Design review of a nanobody against Malassezia translation machinery-associated protein 16

The target was translation machinery-associated protein 16 from Malassezia, possibly a single domain of it: MTFVLLLPDEKTHLPDLYAFHDFVTTFYLGRHDEELATLRQEQRPGRPKSKRLMELEDLQASEQQEYREGMDVPDLCNETNVALLRAWKGDPQAIPLFRFVRISSSDRDLCRVVQAGTHKQLQNA

The starting nanobody, numbered sequentially along its chain: DVQLVESGGGLVQPGGSLRLSCAYSGSSFEPYWIDWYRQAPGKERELVAGIYRSLSRPADSTNYADSVKGRFTISRDSAKNTVYLQMNSLKPEDTAVYYCNAWDYKSRRLYSYWGQGTQVTVSS

This is the structural model for those sequences.
């Protein structure tokens, strides 16, 4: 979940759910857009796609489908959760400590808590 | 070529009003997230108010620090490329340099832009 680090330090959290969708689509789902553009520009007519191009296009299609159906993401609208995520050193065993929500491109007003997070600061905030 | 220019500051008595303006410009610059911050001498810079426009809908959302809620109003005039901070019922503790800050989400830039600031002084 390194895309949280792309939020500037003076921003303690995202201001609303629509900002959250914009952030996820821009910085997570779109993280390969420059490489995809380069690979598509290099694709010669009549030649097979490179392995890398096929892999990225398959990944993009899969992540877009997940986003349409319901994507579980760290809650970046919660100030305490953002602070905990910024301090996180990448240990996968710490993931249950954080708060996660489900968002979807099919219903951009829907935000369902799927993991409340067991970190004491989330339980007392 | 991105520029933010604050104006509208000045000296005002307690209970008075001021309207600050943040005029923004720049090629392909569309600041979807604009905040007003302030900094009094010897204090840390603090968030005062913010306005956010989503990529997927035209409505703005606003937020305010508790210390200014009900007294300050942030608004945007997209036709004039300007964000306003209407400050009513001013108090001496509102004395500070006020800065606007803009983040252009659409450009994929990962840093914000700051204006030079405008001084607001509330004194009897």

All structures and effects on binding described here were computed predictions, and none was measured.

The first variant, W33G + L55V, had far weaker predicted binding than the starting design, which remained the reference. In CDR1, Trp33 had rested against the target's Leu7, Lys11, Leu14 and Pro15. In CDR2, Leu55 had touched the target's Asp22 and hydrogen-bonded to it through its own backbone. The variant could not be placed reliably on the target. Removing a large ring from a mostly nonpolar patch was a plausible cause, although the two mutations were not separated.

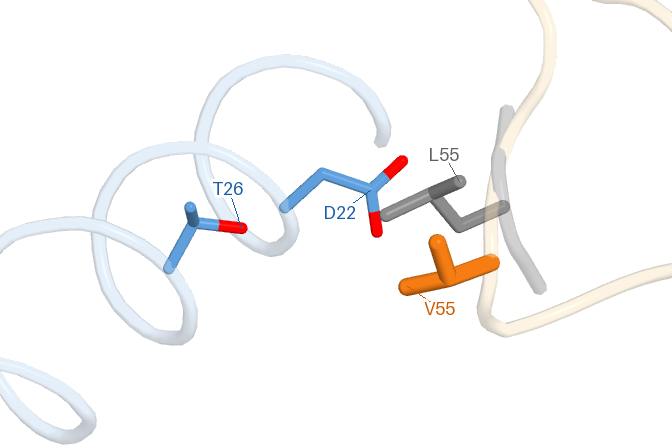
L55V beside target Asp22 and Thr26, with the old side chain gray, the new one orange and target residues blue. Only one of the repeated predictions is pictured each time, with dashes for its possible hydrogen bonds; the text follows the consensus of the predictions, so the two can differ.

Y105R weakened predicted binding and was dropped. Tyr105 in CDR3 had lain against the target's Asp22, Phe23 and Phe27. Arginine could in principle pair with the aspartate, but it offered the phenylalanines no aromatic ring. With no dependable model of the complex, its actual contacts were unknown.

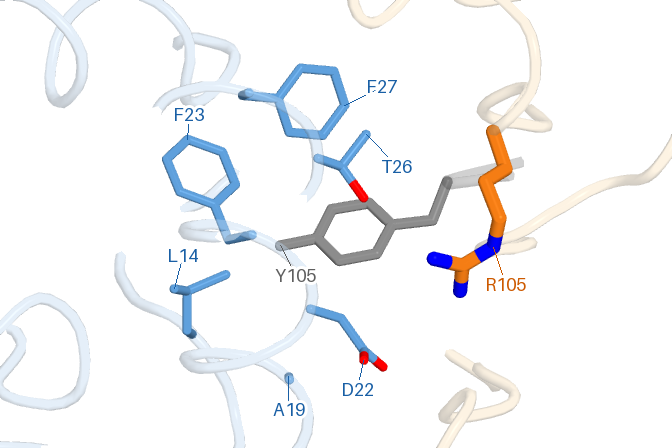
Y105R with target Asp22, Phe23 and Phe27.

With W33F, predicted binding was weaker than in the reference. Phenylalanine kept an aromatic ring at the position facing the target's Leu7, Lys11, Leu14 and Pro15, but a smaller one. It may have covered that patch less fully in this background, though the placement was too uncertain to tell.

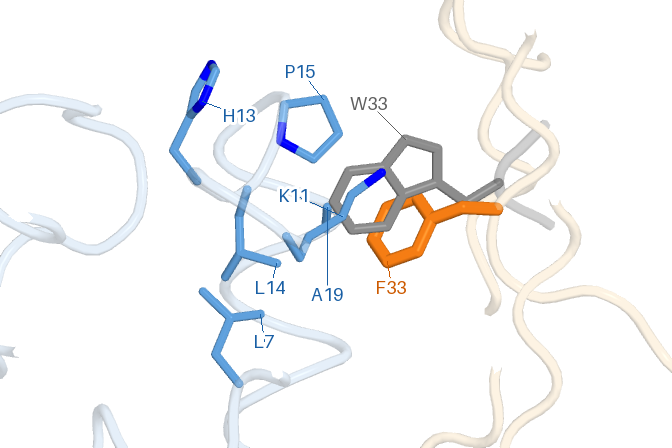
W33F with target Leu7, Lys11, Leu14 and Pro15.

S54I made predicted binding much weaker. Ser54 in CDR2 had touched the target's Tyr18 and hydrogen-bonded to Asp22. Isoleucine removed the hydroxyl and brought a branched hydrocarbon next to a carboxylate, a likely mismatch. No reliable arrangement of the two proteins emerged.

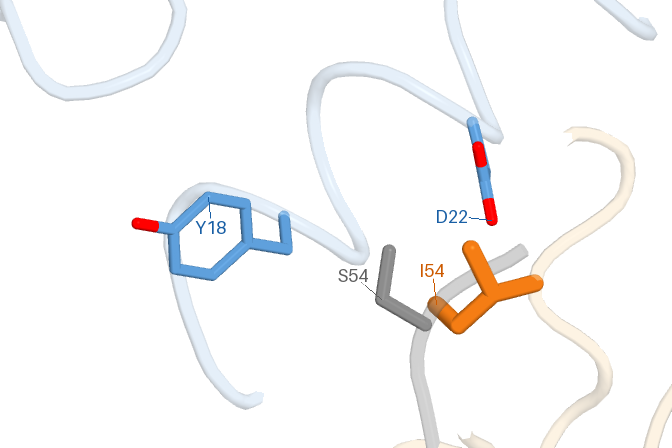
S54I with target Tyr18 and Asp22.

S56Y + Y105R strengthened predicted binding and became the reference. Ser56 in CDR2 had hydrogen-bonded to the target's Arg108. The longer Tyr56 lay against that arginine, His21 and Asp22, and hydrogen-bonded to Thr25. Arg105 traded the old ring contacts for a salt bridge with Asp22. The binder's Tyr32, Trp33 and Tyr52 now met the target's Phe23, while its Leu110 lost touch with Phe27. Since Y105R alone had been unfavorable, adding Tyr56 evidently made the difference, but whether the arginine helped alongside it remained open.

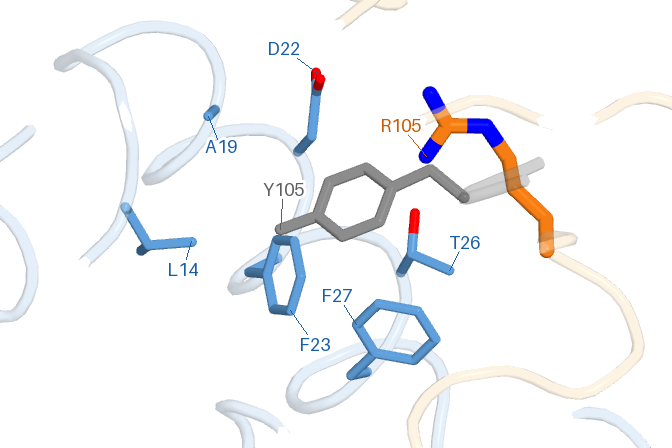
Y105R with target Ala19, Asp22, Phe23, Thr26 and Phe27.

For R108P + L110M, both in CDR3, predicted binding was far weaker. The binder's Arg108 had leaned on the target's Phe27, whereas proline only grazed Phe27, Arg31 and Glu34. Met110 reached the target's Pro8, Phe23 and Phe27, where leucine had made no lasting contact, and Arg105 met Thr26. However, Tyr32, Trp33 and Tyr52 all lost Phe23, suggesting a wider shift in the binder's position.

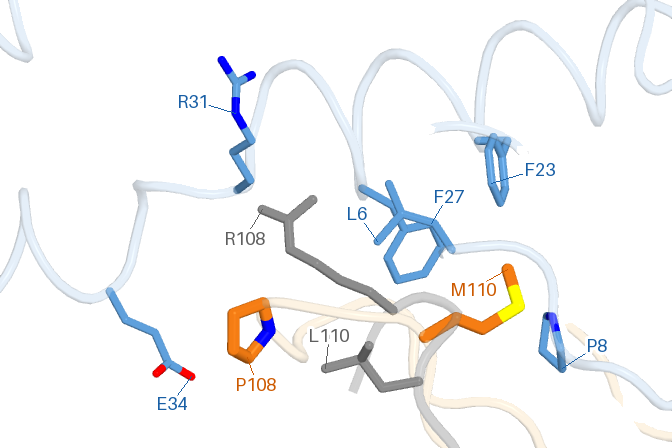
R108P + L110M near target Pro8, Phe23, Phe27, Arg31 and Glu34, with the old binder laid onto the new pose.

D35Y + N101W also gave much weaker predicted binding. Asp35 in CDR1 had formed a salt bridge with the target's Lys11, while Asn101 in CDR3 had no consistent contact. The variant removed that charge pair and added two bulky rings. Either lost attraction or crowding could have been responsible, and the modelled complex was too uncertain to distinguish them.

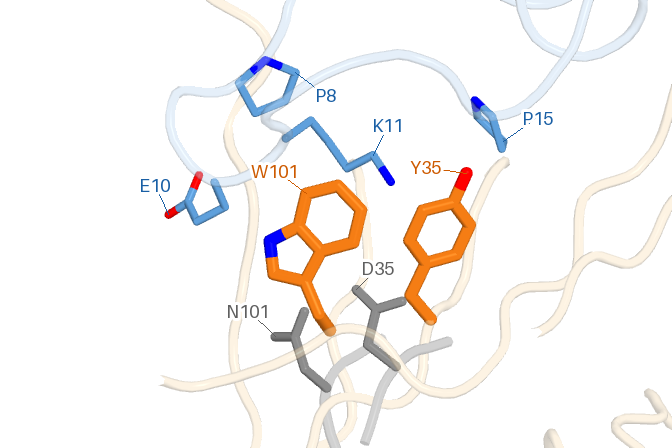
D35Y + N101W with target Pro8, Glu10, Lys11 and Pro15.

R108P by itself left predicted binding far weaker than the reference. Arginine's contact with the target's Phe27 gave way to glancing contacts with Leu6, Phe27, Arg31 and Glu34, and the binder's Tyr32, Trp33 and Tyr52 again lost Phe23. Proline was thus sufficient for a large loss without Met110. Its short reach, missing charge or constraint on the loop backbone could each have contributed.

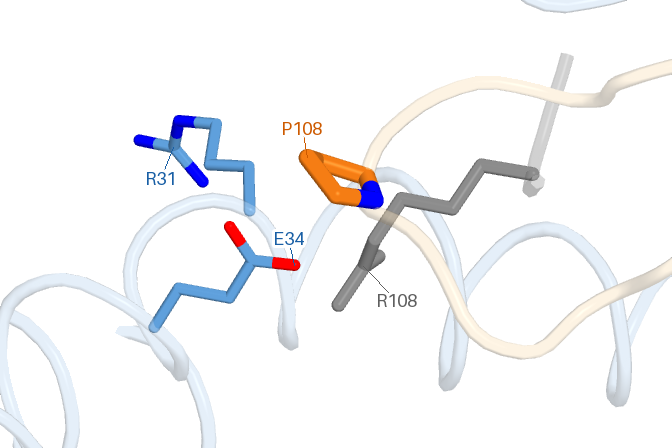
R108P near target Arg31 and Glu34, with the old binder laid onto the new pose.

W33F + W103I + L110M produced stronger predicted binding, and all three mutations were carried forward. Phe33 kept the target's Lys11, Leu14 and Pro15, gave up Leu7 and Phe23, and gained Ala19. In CDR3, Ile103 retained tryptophan's contacts with Pro8 and Lys11 but not Glu10. Met110 extended to Leu7, Pro8, Phe23 and Phe27, a nonpolar surface suited to its flexible side chain.

Nearby, the binder's Tyr32 moved from Phe23 to Phe27 and Asp22, hydrogen-bonding to the latter, while Tyr52 lost Phe23 and its hydrogen bond to Asp22. Methionine may have covered surface vacated by the smaller residues, which would explain why W33F was accommodated here, but no single mutation could be credited.

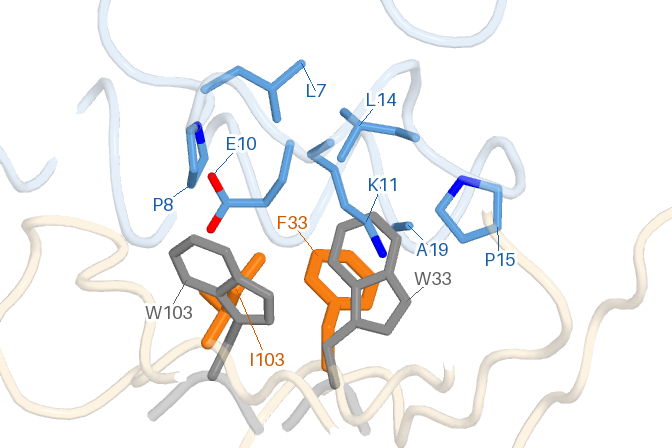
W33F + W103I with target Leu7, Pro8, Lys11, Leu14, Pro15 and Ala19.

In this new reference, R108P again weakened predicted binding. The binder's Arg108 had by now settled against the target's Thr26 and Gly30, with a salt bridge to Asp33. Proline merely brushed Glu34, and Arg105 lost its contact with Phe27. Arginine's partners had changed, but its length and charge still appeared useful.

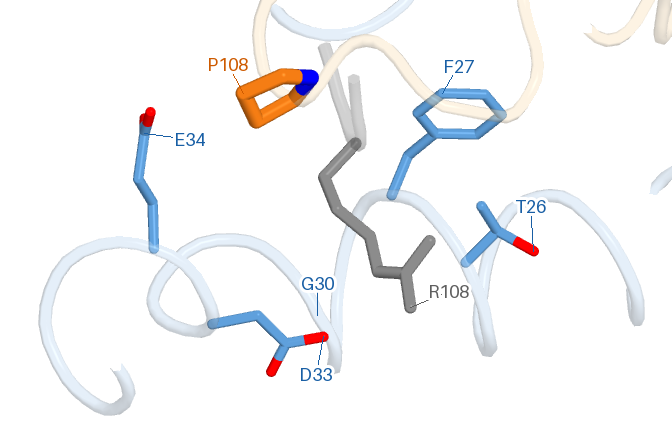
R108P with target Thr26, Gly30, Asp33 and Glu34.

Predicted binding for S54G + I103L + R108T was much weaker. Gly54 lacked serine's hydrogen bond to the target's Asp22, and Thr108 lacked arginine's salt bridge to Asp33, only skimming Thr26, Phe27, Gly30 and Glu34. Leu103 touched Pro8 and Lys11 as isoleucine had. Tyr56 also lost the target's Tyr18, and Met110 lost Leu7. The missing polar interactions seemed the likelier causes, though their shares were unresolved.

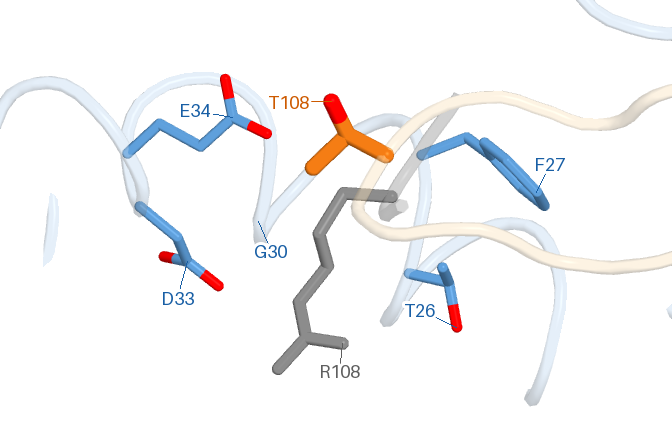
R108T with target Thr26, Phe27, Gly30, Asp33 and Glu34.

F29G gave stronger predicted binding and became the reference. Neither residue at this CDR1 position made sustained contact with the target. Elsewhere, the binder's Ser107 gained a hydrogen bond to Glu34, and framework Trp114 gained one to Glu10. Contacts lapsed between Tyr32 and target Phe27, Tyr56 and target Asp22, and binder Arg108 and target Thr26. Glycine may have let the loop settle differently, but direct contacts did not explain the gain.

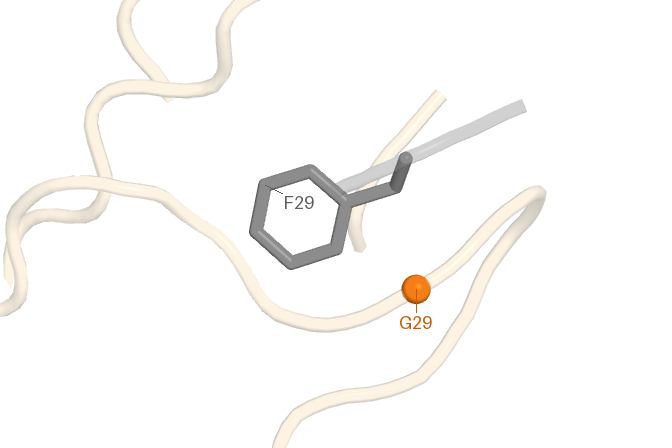
F29G with the old binder laid onto the new pose and no target residue close enough to be drawn.

Y32F + R105A + R108S resulted in far weaker predicted binding. Phe32 in CDR1 touched the target's Asp22 and Phe27 but had no hydroxyl for the hydrogen bond to Asp22. Ala105 still met Phe27, which was Arg105's partner in this reference. The binder's Arg108 had been salt-bridged to Glu34, whereas serine hydrogen-bonded to the backbone of Gly30. Tyr56 regained Asp22, but the new contacts apparently did not offset losing a hydroxyl and two positive charges near acidic residues.

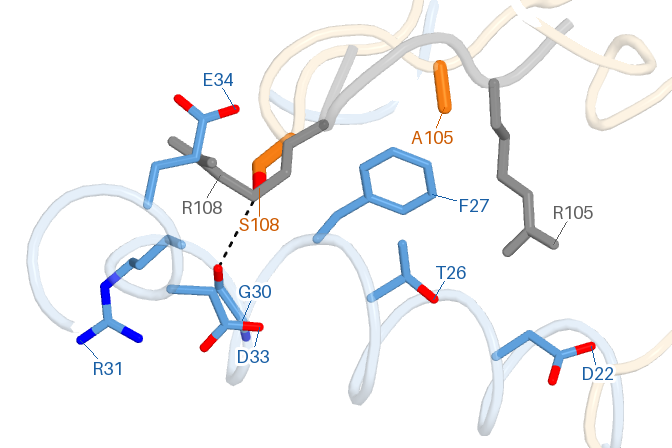
R105A + R108S with target Asp22, Phe27, Gly30 and Glu34.

R108N + R109N + M110I left predicted binding much weaker. Asn108 lay against the target's Arg31 instead of pairing with Glu34. Position 109 stayed peripheral, with arginine grazing Phe27 and asparagine grazing Leu6 and Phe27. Ile110 preserved methionine's contacts with Pro8, Phe23 and Phe27. Tyr56 picked up contacts with Asp22 and Thr25, and Ser112 with Pro8, but Tyr32 lost its hydrogen bond to Asp22. With the nonpolar contacts retained, the lost charges were a reasonable suspect.

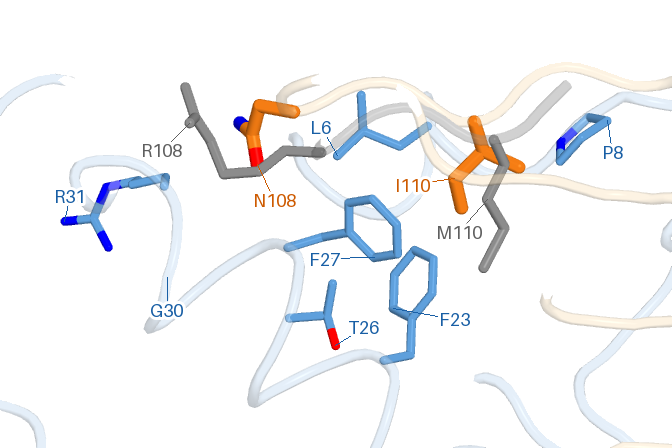
R108N + M110I with target Pro8, Phe23, Phe27 and Arg31.

With I34L + P58G + R108S, predicted binding was weaker. Position 34 in CDR1 and position 58 in CDR2 had no regular target contact before or after. Ser108 gave up the salt bridge to the target's Glu34 and scarcely reached Arg31. In CDR2, Ser54 lost its hydrogen bond to Asp22, and Tyr56 lost His21 and its hydrogen bond to Thr25. Replacing Pro58 may have loosened that loop, although this was not tested alone.

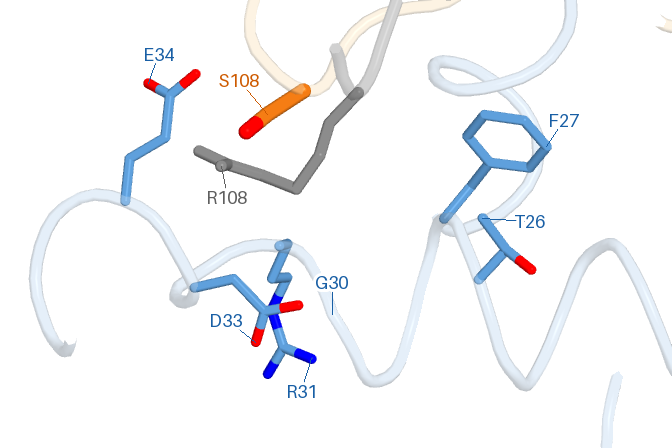
R108S with target Gly30, Arg31, Asp33 and Glu34.

The best design overall carried F29G + W33F + S56Y + W103I + Y105R + L110M. Its predicted binding was far stronger than that of the starting design, and its interface was modelled with confidence.

Final sequence: DVQLVESGGGLVQPGGSLRLSCAYSGSSGEPYFIDWYRQAPGKERELVAGIYRSLYRPADSTNYADSVKGRFTISRDSAKNTVYLQMNSLKPEDTAVYYCNAIDRKSRRMYSYWGQGTQVTVSS

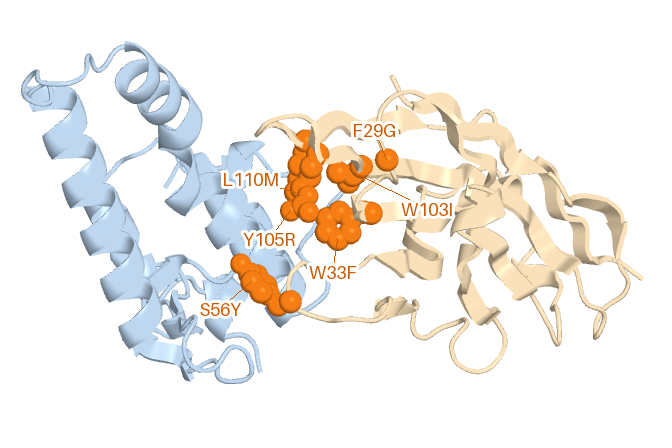
The final complex, with the target pale blue, the binder pale orange and side chains that differ from the start shown as orange spheres.

Taken together, the predictions favored nonpolar coverage surrounded by well-matched polar groups. Phe33, Ile103 and Met110 together covered the target's Pro8, Lys11, Leu14, Pro15, Ala19, Phe23 and Phe27, with Arg105 also against Phe27. The target's Asp22 called for hydrogen-bond donors, supplied by Tyr32, Ser54 and the Leu55 backbone. Tyrosine suited position 56, spanning the target's Tyr18, His21, Thr25 and Arg108, while Tyr52 met Pro15, Asp16 and Ala19. Salt bridges joined binder Asp35 to target Lys11, binder Arg57 to target Asp109, and binder Arg108 to target Glu34. The binder's Tyr37, Ser112 and Trp114 added hydrogen bonds to Glu10, and glycine was preferred to phenylalanine at position 29.

The predictions argued against replacing the binder's Arg108 with proline or a short neutral residue, and against removing the Ser54 hydroxyl. Variants that removed the ring at 33, the hydroxyl at 32 or the acid at 35 also fared poorly, though each carried other mutations. W33F and Y105R were unfavorable alone and were retained only in combination, so the predictions supported keeping them with their accompanying mutations.